Scientist: The target is a carboxypeptidase regulatory-like domain-containing protein from Planctomycetia, and the starting binder is a nanobody. Residues are numbered sequentially along each chain.

Target sequence: MKTHRIIAAALGLFVLAGCSGNSPKTYSVSGKVALVGGDTQKLAGHHIEVALATDPTVRAAGVIGPDGTFSLETLHAGAVLKGVKEGQYQVRILPADEDDNGTKLKKPPIAAKHFKFESSGLSLQVPTTGDVNLELSPR

Starting binder sequence: QVQLQESGGGLVQAGGSLRLSCVASGRTFGLYIVVWFRQAPGKERKFVAAILLSITEYAESVKGRFTISRDNAKNTVHLQMNSLKPEDTAVYYCHSIFYGGTPSYWGKGTQVTVSS

In silico complex, binder last:
Amino acid sequence: MKTHRIIAAALGLFVLAGCSGNSPKTYSVSGKVALVGGDTQKLAGHHIEVALATDPTVRAAGVIGPDGTFSLETLHAGAVLKGVKEGQYQVRILPADEDDNGTKLKKPPIAAKHFKFESSGLSLQVPTTGDVNLELSPR
Amino acid sequence: QVQLQESGGGLVQAGGSLRLSCVASGRTFGLYIVVWFRQAPGKERKFVAAILLSITEYAESVKGRFTISRDNAKNTVHLQMNSLKPEDTAVYYCHSIFYGGTPSYWGKGTQVTVSS
Repeated sequence: MKTHRIIAAALGLFVLAGCSGNSPKTYSVSGKVALVGGDTQKLAGHHIEVALATDPTVRAAGVIGPDGTFSLETLHAGAVLKGVKEGQYQVRILPADEDDNGTKLKKPPIAAKHFKFESSGLSLQVPTTGDVNLELSPR
Repeated sequence: QVQLQESGGGLVQAGGSLRLSCVASGRTFGLYIVVWFRQAPGKERKFVAAILLSITEYAESVKGRFTISRDNAKNTVHLQMNSLKPEDTAVYYCHSIFYGGTPSYWGKGTQVTVSS
């Protein structure tokens, strides 16, 4: 069973309104997260998550790469859409216990404020103007 | 190579609960996205619930009754199904996409039967 066929069956067929416009409009969001005064590689494997300020149930997320790079994705009707719906977002770092290879991760060495949307001090507007650069304060 | 295995299905009375599990084994991939689908006899496969990291999504027919959750340490995703109805009777399949890309995988399915 292949991802393409299943995604098409789940999303494309369930988006059987026959219109390419049934999926929500999303905009590409990518960039880098950096740990100011620290080793950005310690962020790798952890997650970046965004929540729409006016409706926190609207979310997107991505995995932070070894160089701090990330791309955000949106879940819709059981399928993954690249990008993020339009709006103003609060940003948080969501610690992961393991990376995708099963390697244990230590808690990221960032200021505690960055773990919650309301205290993070980080935001972004979608659509973006180019790559997003986010700076995290160290612990 | 990755294998997905569903468990936790069975026969339950209407109003009862079941907890399904989808466990990945084989190569050391983390589960990135997991989707539960279900297929009743003679019907097309339908979306039930999905999880992308901490983000969850539910089909309207199961909102408030089903909860999807993730246990990364065990490379497992759960579907807690409460207040089950006869129309929830189906084979439930997990489907996953693993980070670092690429291939998607399907489980073999687990039967859920809800008697009235």

Colleague: Everything said here about structure and binding comes from computational prediction; none of it has been measured.

Scientist: The first substitution is phenylalanine in place of Leu31, in the binder's first binding loop (CDR1). Leu31 has no lasting contact with the target. Might this candidate be expected to bind more poorly?

Colleague: No, it is predicted to bind better, so it becomes the working design. Phe31 doesn't settle against the target either. Nearby, the binder's Phe29 gains a contact with the target's Asn101, while Tyr32 loses one with Val63. Those small exchanges don't really explain the gain.

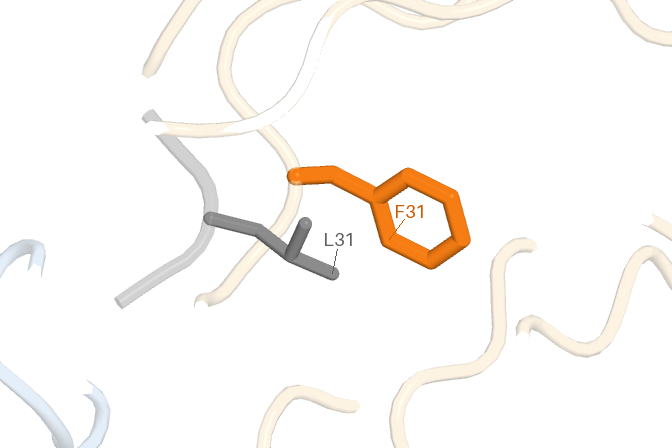
Leucine (gray) replaced by phenylalanine (orange) at binder position 31; target residues would be blue, but none is close enough to be drawn. Only one of the repeated predictions is pictured each time, with dashes for its possible hydrogen bonds; only those that persist from model to model count as bonds in the text.

Scientist: Now lysine in place of Thr56, in the second binding loop (CDR2). Thr56 only grazes the target's Leu75. Gain, loss, or no real change in binding?

Colleague: A gain, by prediction, and Lys56 is carried forward. It forms a salt bridge with the target's Asp100. The pose shifts, and the binder's framework joins in: Ser69 rests against Asp100, and the backbone of Arg70 hydrogen-bonds to it. Phe29 lets go of Asn101, and Tyr99 of Asp100. The likely reason is charge: this target loop is rich in acids, with Asp97, Glu98, Asp99 and Asp100 in a row, and lysine brings the opposite charge.

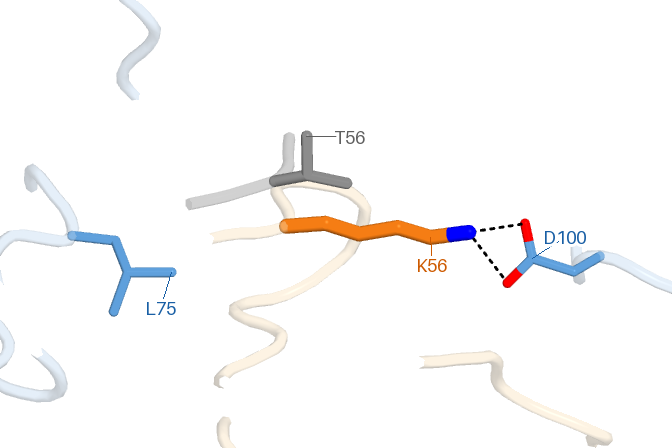
Lysine in place of Thr56, with the target's Leu75 and Asp100.

Scientist: In the third loop (CDR3), phenylalanine replaces Ile97, which has no stable contact of its own in the working design. Is binding enhanced?

Colleague: No, it is predicted to be diminished, so the working design stays as it was. Phe97 finds no stable partner, the pose shifts, and Tyr99 loses a hydrogen bond to the target's His47. The contacts show a disturbance but not a clear cause.

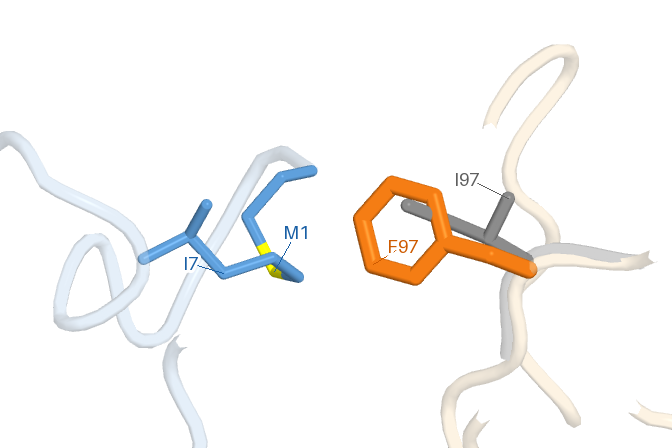
Phenylalanine in place of Ile97, the old binder laid onto the new pose, with the target's Met1 and Ile7.

Scientist: The next candidate carries two substitutions: glutamate in place of Leu53 in CDR2, and leucine in place of Ile97. Leu53 lies against the target's His47, Ala61, Gly62 and Val63; Ile97 still has no stable contact. Do the two together improve binding, or are they a liability?

Colleague: A serious liability, by prediction: binding is far worse, and the working design is kept. The model can't place this candidate reliably, so there are no new contacts to interpret. A charged glutamate would plausibly suit that largely nonpolar patch badly, but with two changes made at once, the blame can't be assigned.

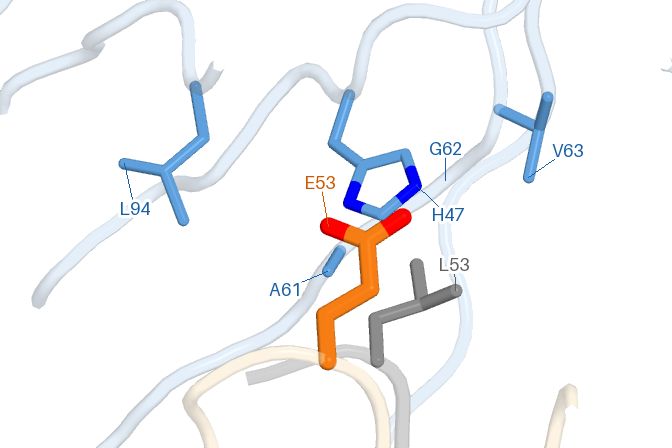
Glutamate in place of Leu53, the variant laid onto the earlier design's pose, with the target's His47, Ala61, Gly62, Val63 and Leu94.

Scientist: Back in CDR1, methionine replaces Tyr32. In the current pose that tyrosine lies against the target's Val63 and hydrogen-bonds to Glu73. Does the binder hold on any differently?

Colleague: Yes, it is predicted to lose some hold, and the substitution is dropped. Met32 keeps neither contact. The pose shifts, and Leu53 leaves Ala61, Gly62 and Val63 for Leu94. Ser54 picks up a hydrogen bond to Arg92 and Ile55 a contact with Glu49, evidently without making up the difference. Methionine is nonpolar, so it can't replace tyrosine's hydrogen bond to Glu73, which is probably part of the loss.

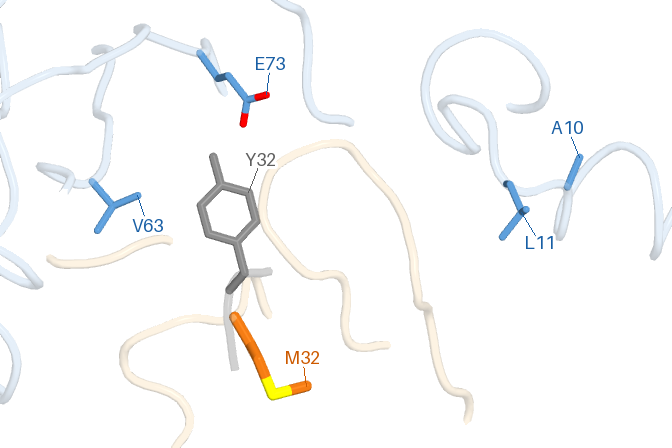
Methionine in place of Tyr32, with the target's Ala10, Leu11, Val63 and Glu73.

Scientist: Ser54, in CDR2, hydrogen-bonds to the target's Glu49. Might a candidate with asparagine there be expected to bind more poorly?

Colleague: No, binding should be about the same, so there's no reason to change the working design. Asn54 gives up the Glu49 bond and rests against Leu94 in a shifted pose. The inference is that the serine's hydrogen bond contributes little overall.

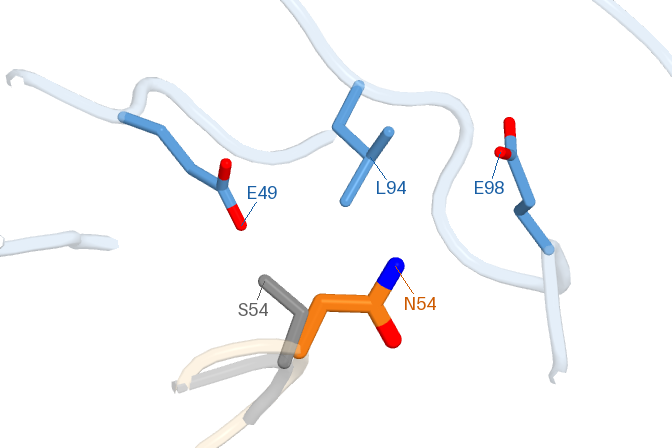
Asparagine in place of Ser54, with the target's Glu49, Leu94 and Glu98.

Scientist: Say tyrosine takes the place of Ala50, at the start of CDR2, where the small alanine touches the target's Leu75. Gain, loss, or no real change?

Colleague: A large predicted loss; Ala50 stays. The model gives no dependable placement for this candidate, so its contacts can't be read. Tyrosine is much bulkier than alanine, and there may simply be no room for it so close to the target.

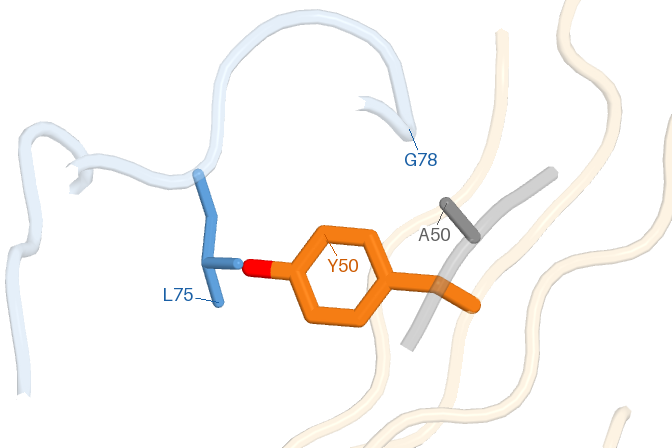
Tyrosine in place of Ala50, with the target's Leu75 and Gly78.

Scientist: Another pair, both in CDR3: isoleucine in place of Tyr99 and proline in place of Thr102. Tyr99 hydrogen-bonds to the target's His47 and lies against Val63, while Thr102 just brushes Leu11. Is binding enhanced?

Colleague: Yes, the prediction is better binding, and both substitutions enter the working design. Yet neither Ile99 nor Pro102 makes a lasting contact. The pose shifts, and the framework residue Asp71 comes up against the target's Asn101. That hardly accounts for the gain, and nothing here separates one substitution's effect from the other's.

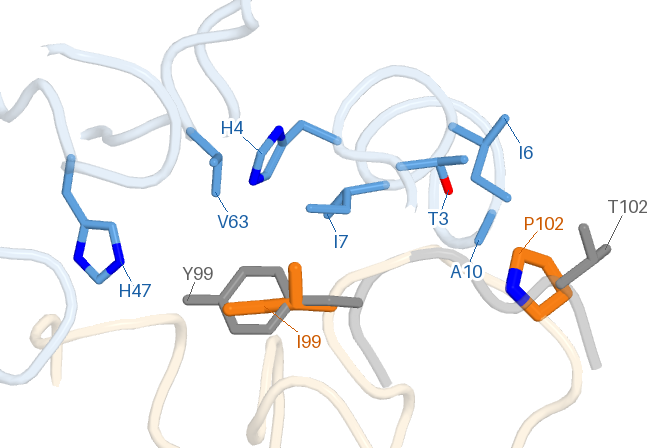
Isoleucine in place of Tyr99 and proline in place of Thr102, with the target's Thr3, His4, Ile6, Ile7, Ala10, His47 and Val63.

Scientist: Leu53 again, still against His47, Ala61, Gly62 and Val63. This time isoleucine replaces it, a side chain of the same size but branched differently. Improvement or liability?

Colleague: A liability, by prediction, so leucine remains. Ile53 keeps His47, Ala61 and Gly62 but loses Val63. In the shifted pose, contacts to the acidic loop go too: a backbone hydrogen bond from Arg70 to Asp100, Asp71's contact with Asn101, and Asn72's hydrogen bond to the backbone of Asp97. Leucine's shape probably suits this patch better.

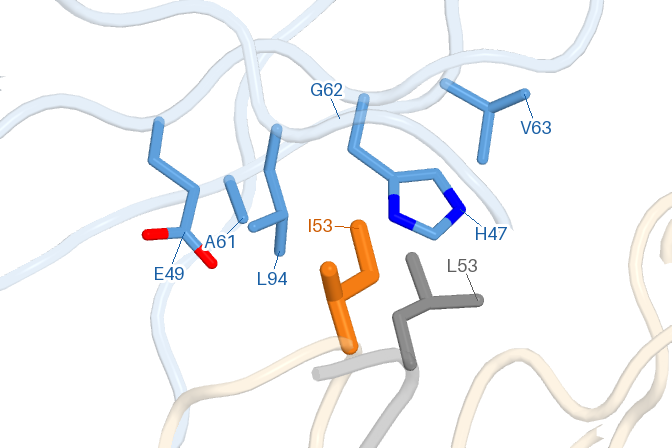
Isoleucine in place of Leu53, with the target's His47, Glu49, Ala61, Gly62, Val63 and Leu94.

Scientist: Tyr32 still pairs its contact with Val63 with a hydrogen bond to Glu73. If tryptophan, a larger aromatic, goes in there, does the binder hold on any differently?

Colleague: Yes, it is predicted to lose a great deal of hold, and the working design is unchanged. Trp32 has no lasting contact with the target. The pose shifts, Leu53 comes away from Gly62 and Val63, and Ile55 from Ala61. Being aromatic is evidently not enough here; the extra bulk may be what fits poorly.

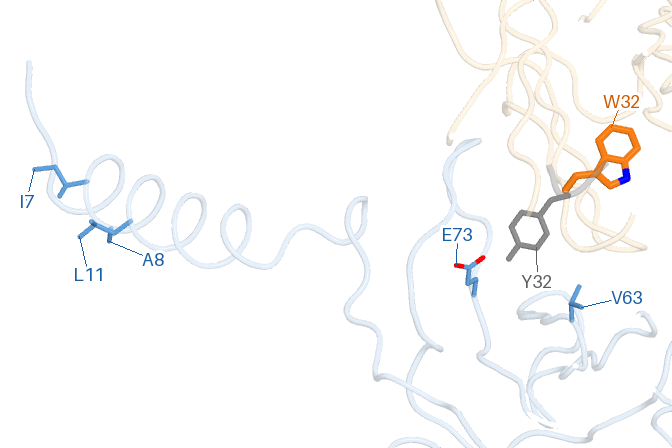
Tryptophan in place of Tyr32, with the target's Ile7, Ala8, Leu11, Val63 and Glu73.

Scientist: The next candidate combines phenylalanine in place of Ile55, in CDR2, with isoleucine in place of Gly101, in CDR3. Ile55 lies against the target's Arg59, Ala60, Ala61 and Leu75; Gly101 has no stable contact. Might it be expected to bind more poorly?

Colleague: Yes, much more poorly, so neither substitution is kept. Phe55 sits against Glu49, Arg59 and Phe117, having left the two alanines and Leu75, and Ile101 touches nothing steadily. Leu52 gains Ala61, but the pose shifts and Asp100 loses Lys56's salt bridge, Ser69's contact and a backbone hydrogen bond from Arg70. Losing that anchor plausibly matters, though which substitution causes it can't be told.

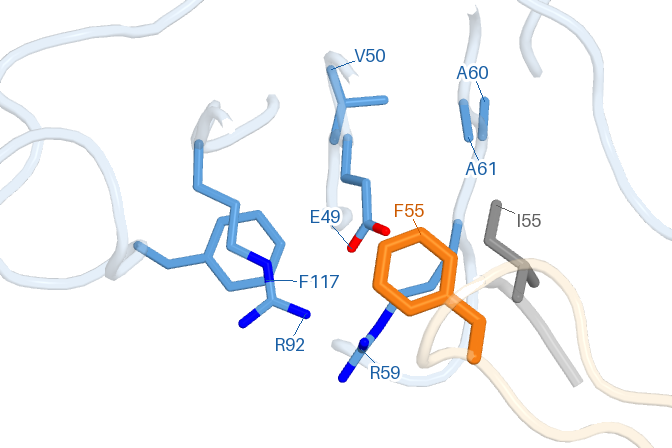
Phenylalanine in place of Ile55, with the target's Glu49, Val50, Arg59, Ala60, Ala61, Arg92 and Phe117.

Scientist: Say alanine replaces Ser54, removing the side chain that hydrogen-bonds to Glu49. Gain, loss, or no real change?

Colleague: No real change is predicted, and the working design keeps its serine. Ala54 is left with only faint contact with Glu49 and Leu94. Alanine can't make the side-chain hydrogen bond at all, which again suggests that the bond is dispensable.

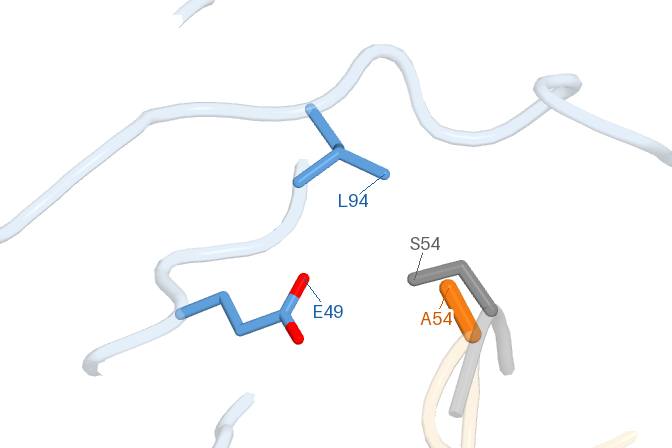
Alanine in place of Ser54, with the target's Glu49 and Leu94.

Scientist: Glu57, near the end of CDR2, touches the target's Leu75 and His76, and its side chain hydrogen-bonds to the backbone of Ala77 and Gly78. Is binding enhanced by phenylalanine there?

Colleague: No, it is predicted to be greatly diminished; Glu57 stays. The candidate has no trustworthy modelled pose, so its new contacts are unknown. Phenylalanine's side chain can't form hydrogen bonds like those to the target's backbone, which is a likely reason for the loss.

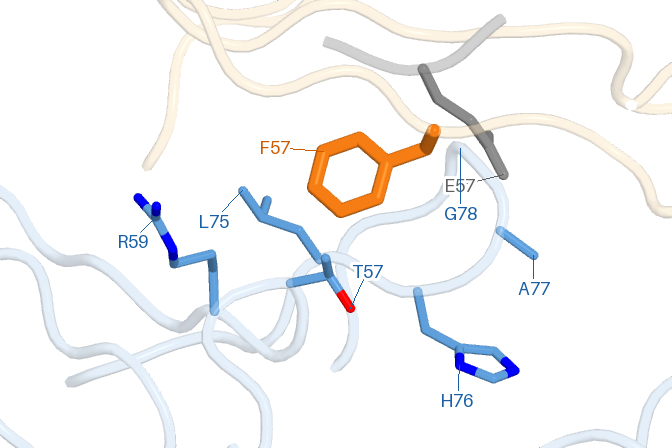
Phenylalanine in place of Glu57, with the target's Thr57, Arg59, Leu75, His76, Ala77 and Gly78.

Scientist: What about arginine in place of Tyr32? The tyrosine's partners are unchanged, Val63 and Glu73, and arginine carries a charge opposite to Glu73's. Improvement or liability?

Colleague: A marked liability, by prediction, and the tyrosine is retained. Arg32 does form a salt bridge with Glu73, and Leu52 also reaches that residue. But the contact with Val63 is gone, as is Asn72's hydrogen bond to the backbone of Asp97. It seems that answering Glu73's charge doesn't make up for the lost contact with Val63.

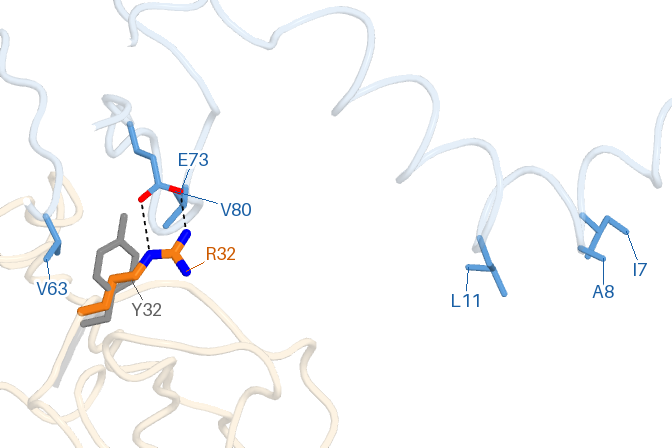
Arginine in place of Tyr32, with the target's Ile7, Ala8, Leu11, Val63, Glu73 and Val80.

Scientist: Valine now replaces Leu53, a shorter side chain facing the same His47, Ala61, Gly62 and Val63. Does the binder hold on any differently?

Colleague: Yes, it is predicted to hold on far less well, so Leu53 stays. Val53 reaches His47, Glu49 and Ala61 but not Gly62 or Val63. Ser54 gains hydrogen bonds to Glu49 and Arg92, and Asn72 a contact with Asp97, while Ile55 loses Ala61 and Asp71 loses Asn101. Valine is probably too short to cover the patch.

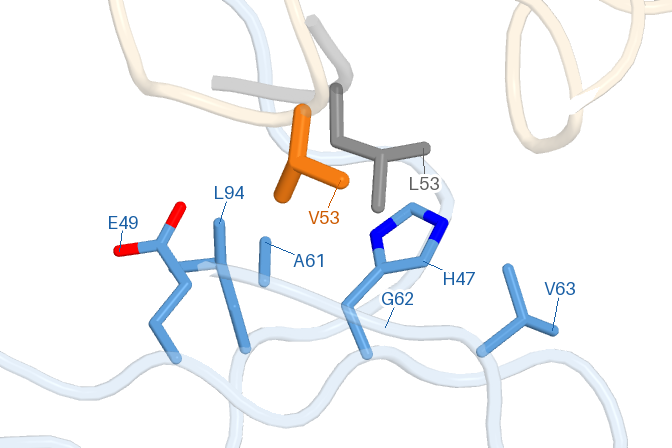
Valine in place of Leu53, with the target's His47, Glu49, Ala61, Gly62, Val63 and Leu94.

Scientist: In CDR3, arginine replaces Gly100, which has no stable contact with the target. Might this candidate be expected to bind more poorly?

Colleague: Yes, far more poorly, and the glycine is kept. Arg100 forms a salt bridge with Asp100 but also lies close to the target's Lys2, a like charge. The pose shifts: Phe29 gains Asp100 and Asn101, and Ile99 gains Asp100, but Lys56 loses its salt bridge, Ser69 its contact and Arg70 a backbone hydrogen bond, all with that same aspartate. The new salt bridge seems to replace the old anchor rather than add to it.

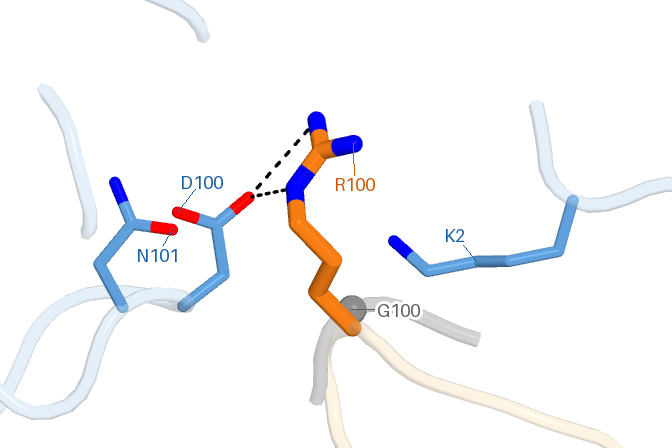
Arginine in place of Gly100, the old binder laid onto the new pose, with the target's Lys2, Asp100 and Asn101.

Scientist: And glutamate in place of Ser54, whose hydroxyl bonds to Glu49? Gain, loss, or no real change?

Colleague: A large loss is predicted, so the working design stands. Glu54 has no lasting contact. In the shifted pose Leu53 loses Ala61, Ile55 loses Leu75, and Arg70 loses a backbone hydrogen bond to Asp100. Repulsion between the new negative charge and the target's Glu49 is a reasonable inference.

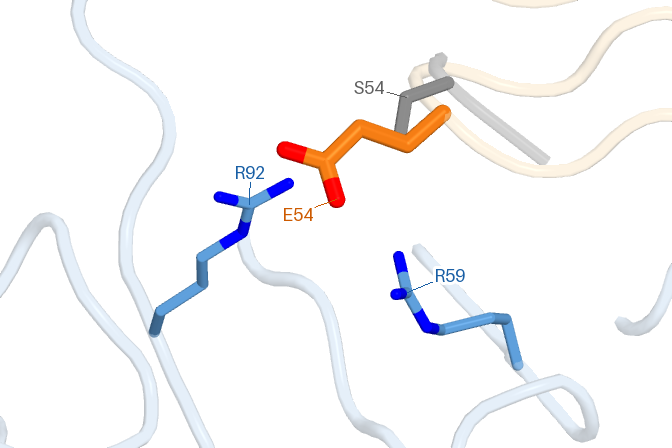
Glutamate in place of Ser54, the old binder laid onto the new pose, with the target's Arg59 and Arg92.

Scientist: Which design comes out best overall?

Colleague: The one with Phe31, Lys56, Ile99 and Pro102. It is predicted to bind far better than the starting nanobody, through a confidently modelled interface.

Final binder sequence: QVQLQESGGGLVQAGGSLRLSCVASGRTFGFYIVVWFRQAPGKERKFVAAILLSIKEYAESVKGRFTISRDNAKNTVHLQMNSLKPEDTAVYYCHSIFIGGPPSYWGKGTQVTVSS

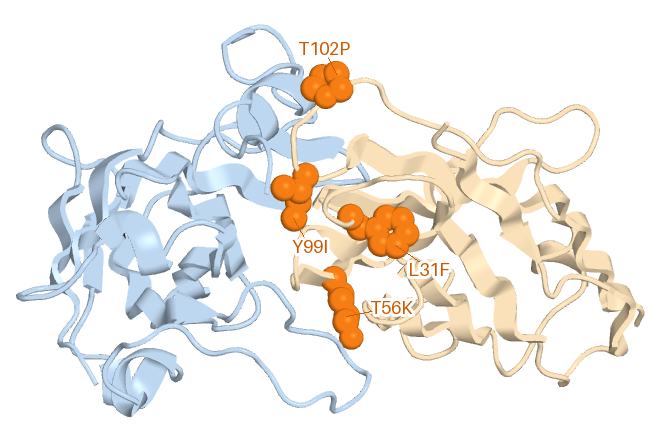
The whole final complex, target pale blue and binder pale orange, with the side chains that differ from the start as orange spheres.

Scientist: So what does this target want from a binder?

Colleague: The predictions favor a close-fitting nonpolar center with polar anchors around it. At position 53, leucine suits the patch formed by His47, Ala61, Gly62 and Val63; isoleucine is worse and valine far worse. Glutamate there also fails badly, though alongside a change at Ile97. At position 32, tyrosine is favored for combining contact with Val63 and a hydrogen bond to Glu73: methionine, tryptophan and arginine each lose at least part of that and do worse. Position 50 favors a small residue against Leu75, and position 57 favors glutamate, which can bond to the backbone of Ala77 and Gly78.

Scientist: And around the edges?

Colleague: A positive charge at position 56 is favored, facing Asp100 in the acidic loop. More positive charge isn't automatically better, as arginine at position 100 shows. Position 54 tolerates small or neutral side chains but not glutamate, next to Glu49. Ile55 covers Arg59, Ala60, Ala61 and Leu75 and looks worth keeping, though it was changed only together with Gly101. Phenylalanine at 97 is disfavored. Phe31 is favored, as are Ile99 and Pro102 as a pair, but their contacts don't say why, so they are weaker guides to other designs. Above all, the predictions advise against bulk at position 50, a shortened side chain at 53, and negative charge facing Glu49.